# Designing a minibinder against ribosomal protein uS15

The binder covered a largely helical surface of small ribosomal subunit protein uS15, where arginines surround a strip of leucine, methionine and glycine. This surface offers both positive charges and nonpolar groups to a partner, here a minibinder of 69 residues in three helices. All structures and binding outcomes described here were computed rather than measured.

Target sequence: MDKAKKQELMAKHARHEGDTGSPEVQIALLTERINHLNSHLKEHKKDHHSRRGLLMMVGKRRGLLNYLMREDIERYRAIIKELGLRK

Starting binder sequence: MSPKEEREALIAKFKEDLREQFEEQAKSEEARRLLKEHWKEALEKLIAEEDDPAEKAMYEKAYRLVEAQ

Here is the predicted structure of the unmutated complex.
Amino acid sequence: MDKAKKQELMAKHARHEGDTGSPEVQIALLTERINHLNSHLKEHKKDHHSRRGLLMMVGKRRGLLNYLMREDIERYRAIIKELGLRK
Amino acid sequence: MSPKEEREALIAKFKEDLREQFEEQAKSEEARRLLKEHWKEALEKLIAEEDDPAEKAMYEKAYRLVEAQ
């Protein structure tokens, strides 16, 4: 993911100026990385290192989603809808 | 580290991360069921896409660890 895309996602999902660590920002960045990795693996099927990394990122994103759902259901619903994620 | 050792280290880390995640986030039977279902779906896709028998076996072990939660 290039710097411009990362900064765009951070600004779009930021809850305040300079937000680099909120669940929404982290979920959005992970989602973009997961999507990129899925596309990469379609053409590089033997890249085992990247496939293992995909598993870990999917787990991290689920953890953040579950945290958000428990802490603020409306924020959870908003990010799920915005990113097109499965509930 | 050899490929076998790398796979074993990943499984050990995954097991510990999984246990911690379930302890913190699976506070109800419904939350537990949803978390298990999510992990099983993700691992089923990885298992289906993997052609290397040793890598596939690693993901199948991860799947059994999820089932044990």

Each variant was made from, and compared with, the current lead: the best design up to that point, beginning with the starting sequence.

## 1. L35K

L35K rendered the binder far less potent in its predicted binding. In helix 2, L35 had rested against target R62, whereas the lysine variant could not be placed reliably on the target. Leucine can lie along the hydrocarbon part of an arginine, so the mutation probably traded useful packing for repulsion between positive charges.

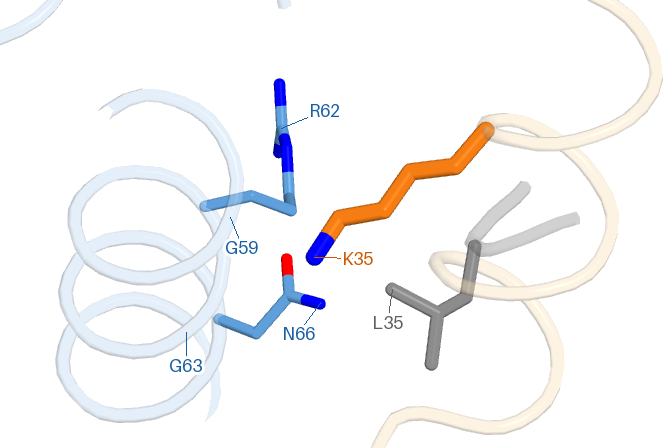
L35K on the earlier design's pose, with the old side chain gray, the new one orange and target G59, R62, G63 and N66 blue. The close-ups each come from a single predicted structure, whose polar contacts are dashed; the text counts only contacts that most of the models share.

## 2. D52Y

D52Y was a predicted regression from the current lead. The binder's loop residue D52 had only grazed target H48, and with tyrosine there the binding arrangement became uncertain. So slight a contact does not explain the loss, though aspartate may have suited the loop's shape or the target's positive charge.

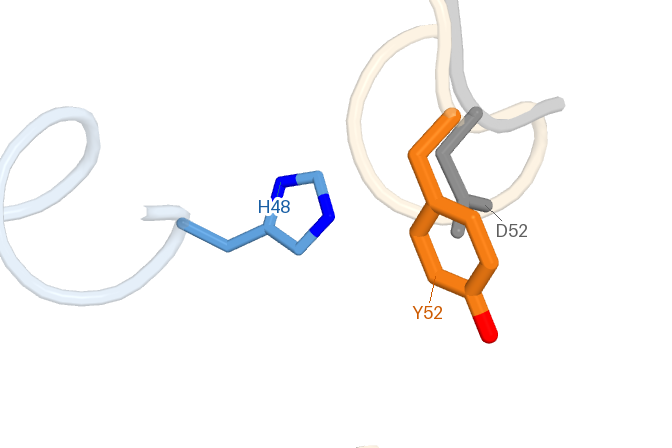
D52Y in the binder, shown with target H48.

## 3. L10F

With L10F, the binder appeared to bind far more tightly in the model. In helix 1, L10 had packed against target R52; phenylalanine kept that contact and also reached target M56. Its broad ring plausibly covered the arginine and methionine side chains more fully. The gain came even though binder F14 lost contact with target L55, and binder E50 and Y59 lost their salt bridge and packing, respectively, with target R51. This variant became the current lead.

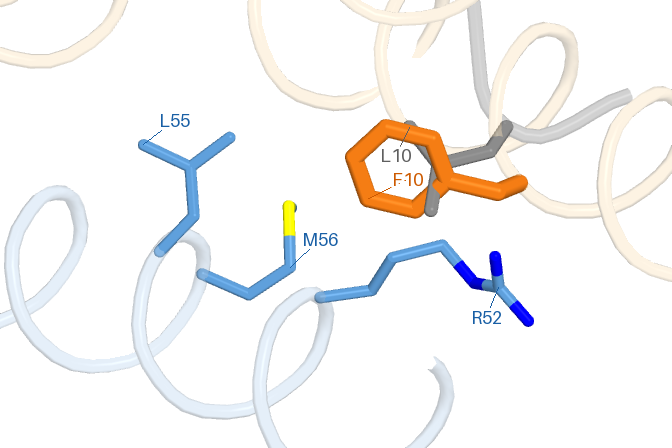
L10F in the binder, shown with target R52, L55 and M56.

## 4. F14N and L34P

The variant combining F14N and L34P was expected to bind far less tightly than the current lead. Binder F14 had lain against target M56, while L34 had just brushed target M69. No dependable arrangement emerged for the variant. Asparagine removed a large nonpolar surface from helix 1, and proline may have distorted helix 2 by interrupting its backbone hydrogen bonds. Either or both could have been responsible.

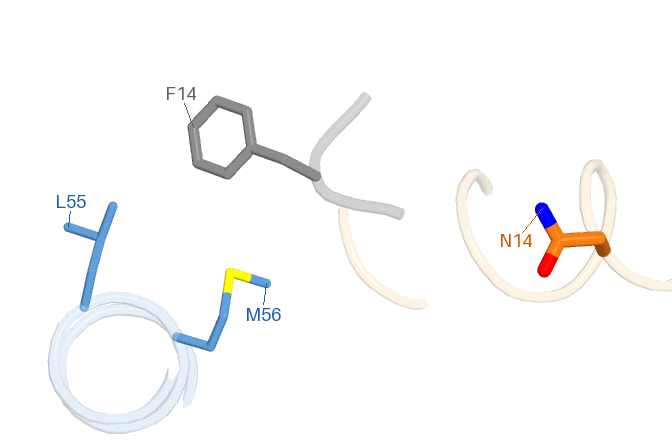
F14N laid onto the earlier design's pose, with target L55 and M56.

## 5. E24H

E24H was expected to leave the strength of the complex about unchanged. Glutamate and histidine at this helix 1 position each made only glancing contact with target R70. The glutamate had formed no salt bridge there, which may be why its charge was dispensable. The mutation was not carried forward.

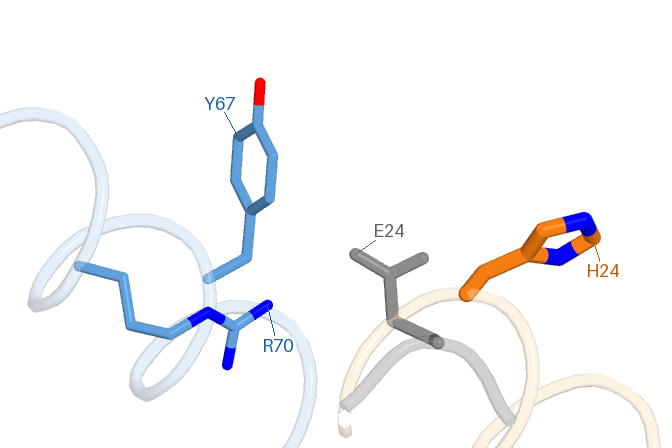
E24H in the binder, shown with target Y67 and R70.

## 6. L46F

The predicted effect of L46F was a far tighter hold on the target. In helix 2, L46 had contacted target R51 and L55. Phenylalanine retained both, extended to target L54 and made a backbone hydrogen bond to R51.

Elsewhere, binder E50 regained its salt bridge with target R51, binder D52 settled against target H48, and binder Y59 hydrogen-bonded to the backbone of target R52. The larger ring probably filled the space beside the target's leucines and helped seat the neighbouring loop. The current lead now carried L10F and L46F.

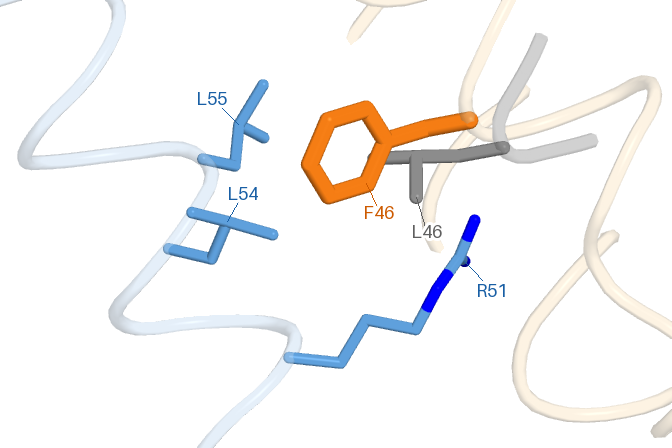
L46F in the binder, shown with target R51, L54 and L55.

## 7. E55S

E55S made the binder far less potent at binding the target, according to the prediction. From helix 3, E55 had packed against target H48 and formed a salt bridge with target R52. Serine hydrogen-bonded to H48 but lacked the length and charge for that bridge.

The binder also shifted: its E6 lost a salt bridge with target R52, and its F10 and F14 left target M56, picking up target H48 and L55 respectively. This suggested that E55 helped position the whole binder.

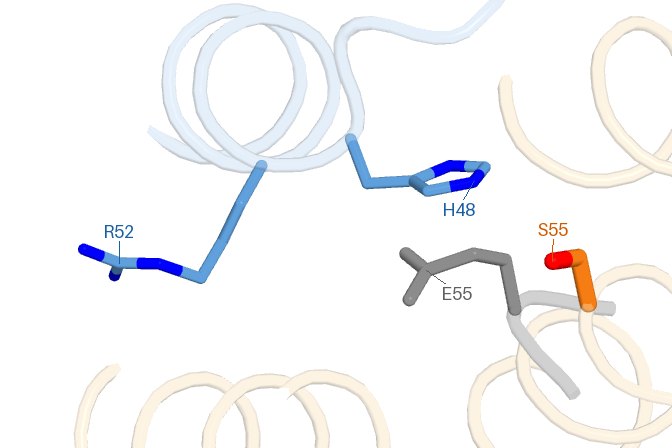
E55S in the binder, shown with target H48 and R52.

## 8. F10M and A42V

F10M with A42V brought no appreciable change in predicted binding. Binder M10 still contacted target R52 but lay against L55 instead of M56. In helix 2, V42 packed against target V58, which alanine had scarcely reached. Flexible, nonpolar methionine may have stood in for phenylalanine, or valine may have offset a loss; the pair could not distinguish these readings. Neither mutation was kept.

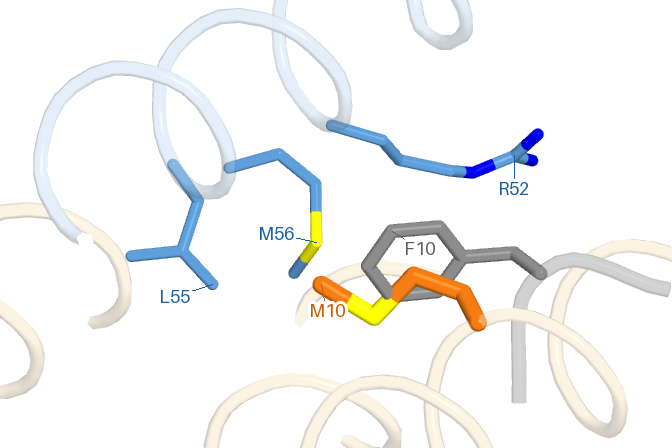
F10M in the binder, shown with target R52, L55 and M56.

## 9. Q25Y

With Q25Y, the modelled binder appeared to bind about as tightly as before. In helix 1, Q25 had sat against target G63, and tyrosine added contact with target Y67. Extra aromatic packing evidently did not guarantee a benefit, and the current lead kept glutamine.

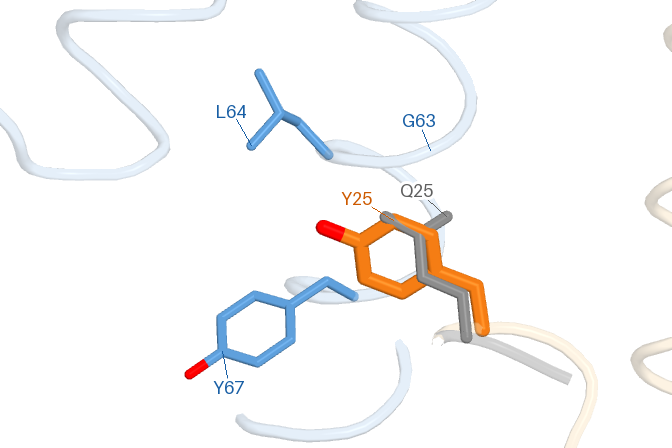
Q25Y in the binder, shown with target G63, L64 and Y67.

## 10. F46I and E55Q

The variant carrying F46I and E55Q was predicted to bind far less tightly than the current lead. Binder I46 still touched target R51 and L55 but lost L54 and the backbone hydrogen bond to R51. Binder Q55 stayed against target H48 but, being neutral, formed no salt bridge with R52. The contacts that binder E50, D52 and Y59 had gained with L46F also disappeared. Reduced packing and lost charge were both plausible causes, and their shares could not be separated.

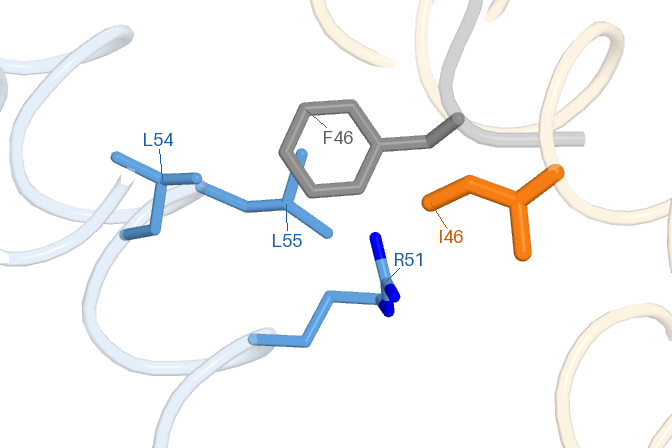
F46I in the binder, shown with target R51, L54 and L55.

## 11. E6D

E6D was expected to leave the complex about as stable as before. In helix 1, E6 had formed a salt bridge with target R52, which the shorter aspartate hardly reached. That bridge seemed dispensable, perhaps because binder E55 was still available to pair with the same arginine. The current lead retained E6.

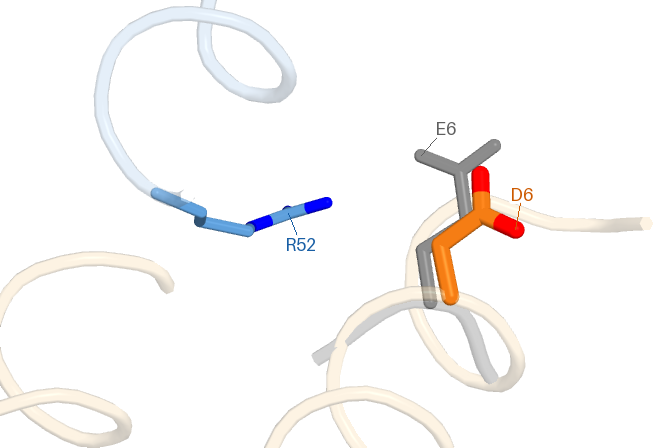
E6D in the binder, shown with target R52.

## 12. E49G

After E49G, the binder's computed hold was neither clearly tighter nor looser. In helix 2, E49 had formed a salt bridge with target R51, while glycine made only marginal contact. Salt bridges exposed to water often contribute little, which may have applied here. The mutation was not adopted.

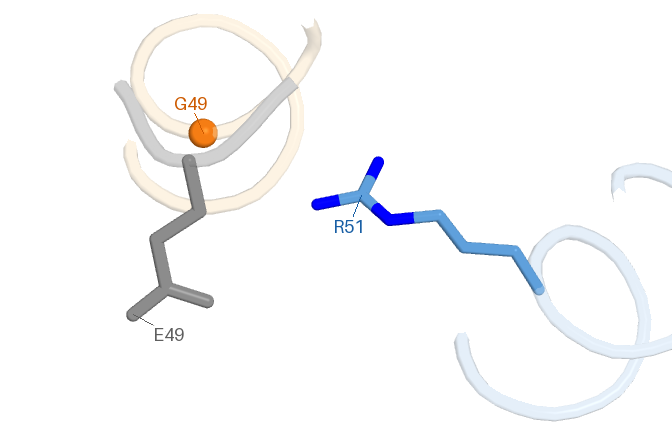
E49G in the binder, shown with target R51.

## 13. F10D

F10D rendered the design a far less potent binder in the prediction. Aspartate replaced the ring's packing against target R52 and M56 with a salt bridge to R52. Meanwhile, binder E6 lost its own bridge to that arginine, and binder L43 lost contact with target L55. Position 10 apparently needed nonpolar bulk more than a complementary charge.

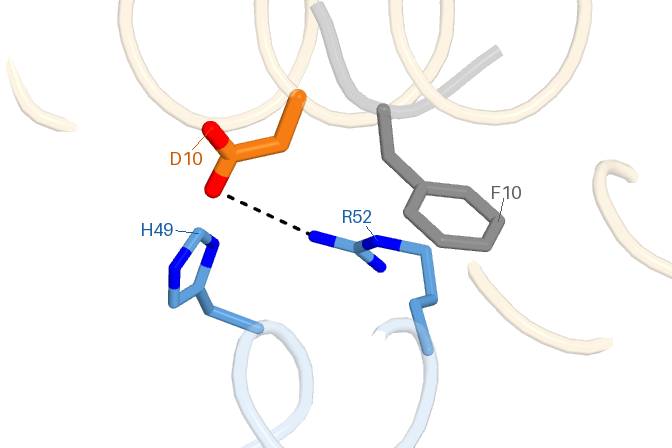
F10D with the old binder laid onto the new pose, beside target H49 and R52.

## 14. F46G

F46G was a large predicted regression from the current lead. Binder F46 had spanned target R51, L54 and L55, whereas glycine maintained no consistent contact. Removing the ring probably left this patch uncovered, and glycine's flexibility may also have loosened helix 2.

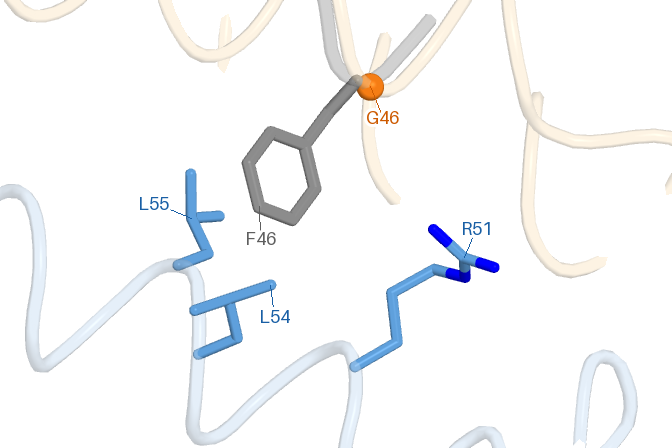
F46G in the binder, shown with target R51, L54 and L55.

## 15. E49Q

With E49Q, predicted binding appeared about as tight as before. Glutamine gave up the salt bridge with target R51 and found no lasting contact in its place. Together with E49G, this suggested that the binder did not depend on a charge at position 49. The current lead stayed the same.

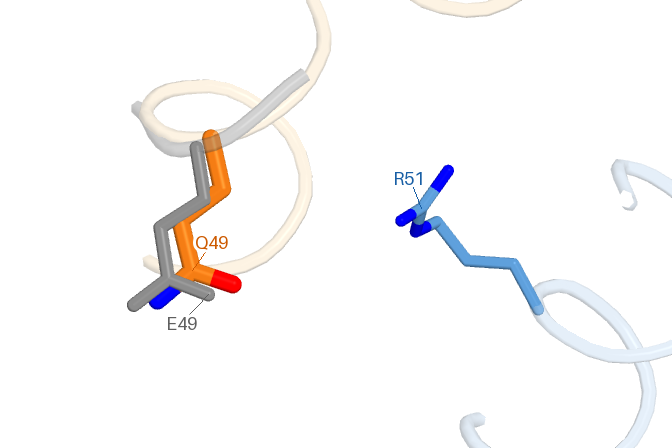
E49Q in the binder, shown with target R51.

## 16. H38D and F46Y

The variant with H38D and F46Y was expected to bind about as well as the current lead. In helix 2, H38 had leaned on target R62; aspartate preserved that packing and added salt bridges with target R62 and R86. Binder Y46 contacted target R51 and L55 but lost L54 and the backbone hydrogen bond, and binder E50 lost its bridge to target R51. Better charge pairing may have balanced a poorer fit for the more polar ring, but neither mutation was tested alone. The pair was not carried forward.

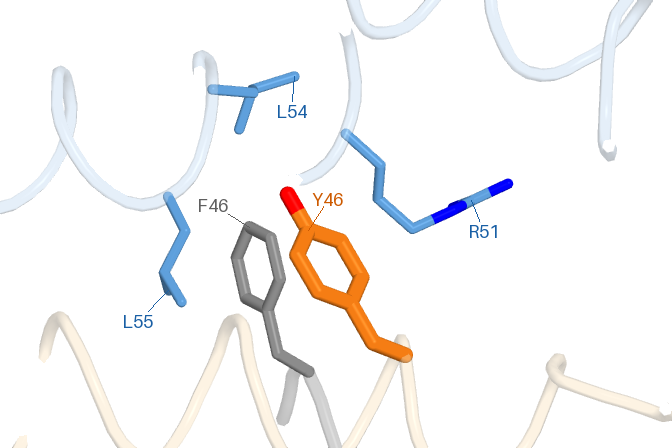
F46Y in the binder, shown with target R51, L54 and L55.

## 17. H38D and W39L

H38D with W39L was expected to strengthen the complex. Binder D38 kept histidine's packing against target R62 and added a salt bridge to it. Next along helix 2, W39 had covered target L55 and G59, which the smaller leucine only skimmed.

Binder F10 and F14 now reached target L55, and binder Q25 exchanged packing against target G63 for a hydrogen bond to N66. Contacts from binder F14 to target M56 and from binder D52 to target H48 were lost. Aspartate may have helped through its charge, and removing tryptophan may have let helix 1 settle differently, but neither could be credited alone. This variant became the current lead.

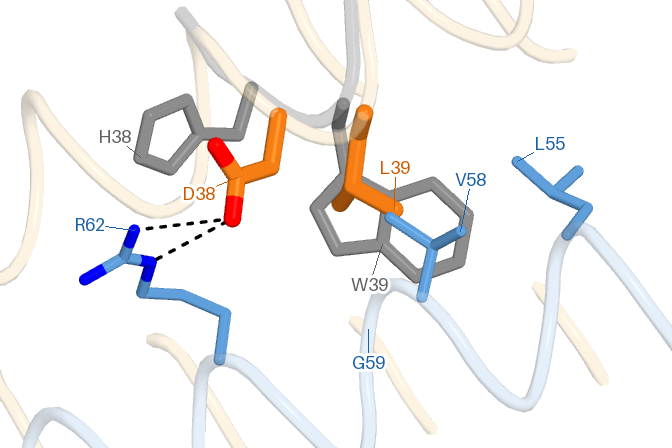
H38D and W39L with the old binder laid onto the new pose, beside target L55, V58, G59 and R62.

## What uS15 wants from a binder

The best design overall carried L10F, H38D, W39L and L46F. It was predicted to bind far better than the start, with a confidently modelled interface.

Final binder sequence: MSPKEEREAFIAKFKEDLREQFEEQAKSEEARRLLKEDLKEALEKFIAEEDDPAEKAMYEKAYRLVEAQ

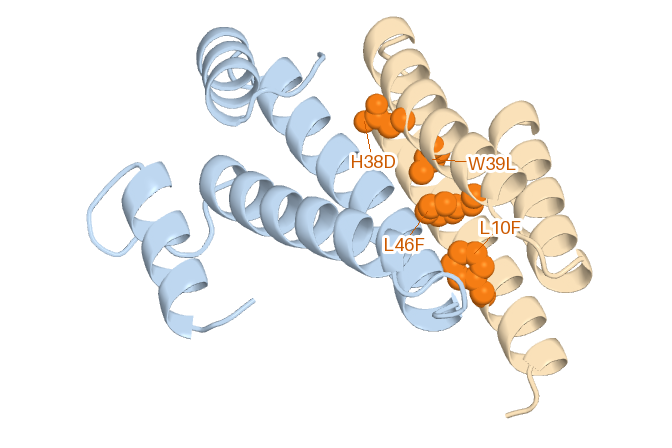
The whole final complex, with the target pale blue, the binder pale orange and side chains that differ from the start as orange spheres.

The predictions favored large nonpolar side chains at binder positions 10 and 46, with F10 covering target R52, L55 and M56, and F46 covering target R51, L54 and L55. Methionine at 10 and tyrosine at 46 were tolerated, though each was tested only alongside another mutation. Around this core, they favored glutamate at binder position 55, paired with target R52, and leucine at 35, against target R62. Aspartate at 38, facing the same R62, was favored in combination with leucine at 39.

The substitutions tried at binder positions 6, 24, 25 and 49 mattered little, even when a salt bridge disappeared. The predictions argued against aspartate at 10, lysine at 35, glycine at 46, tyrosine at 52 and serine at 55, as well as F14N with L34P and F46I with E55Q. Overall, they favored covering the target's nonpolar strip and placing acidic side chains by its arginines wherever that did not cost the core its packing.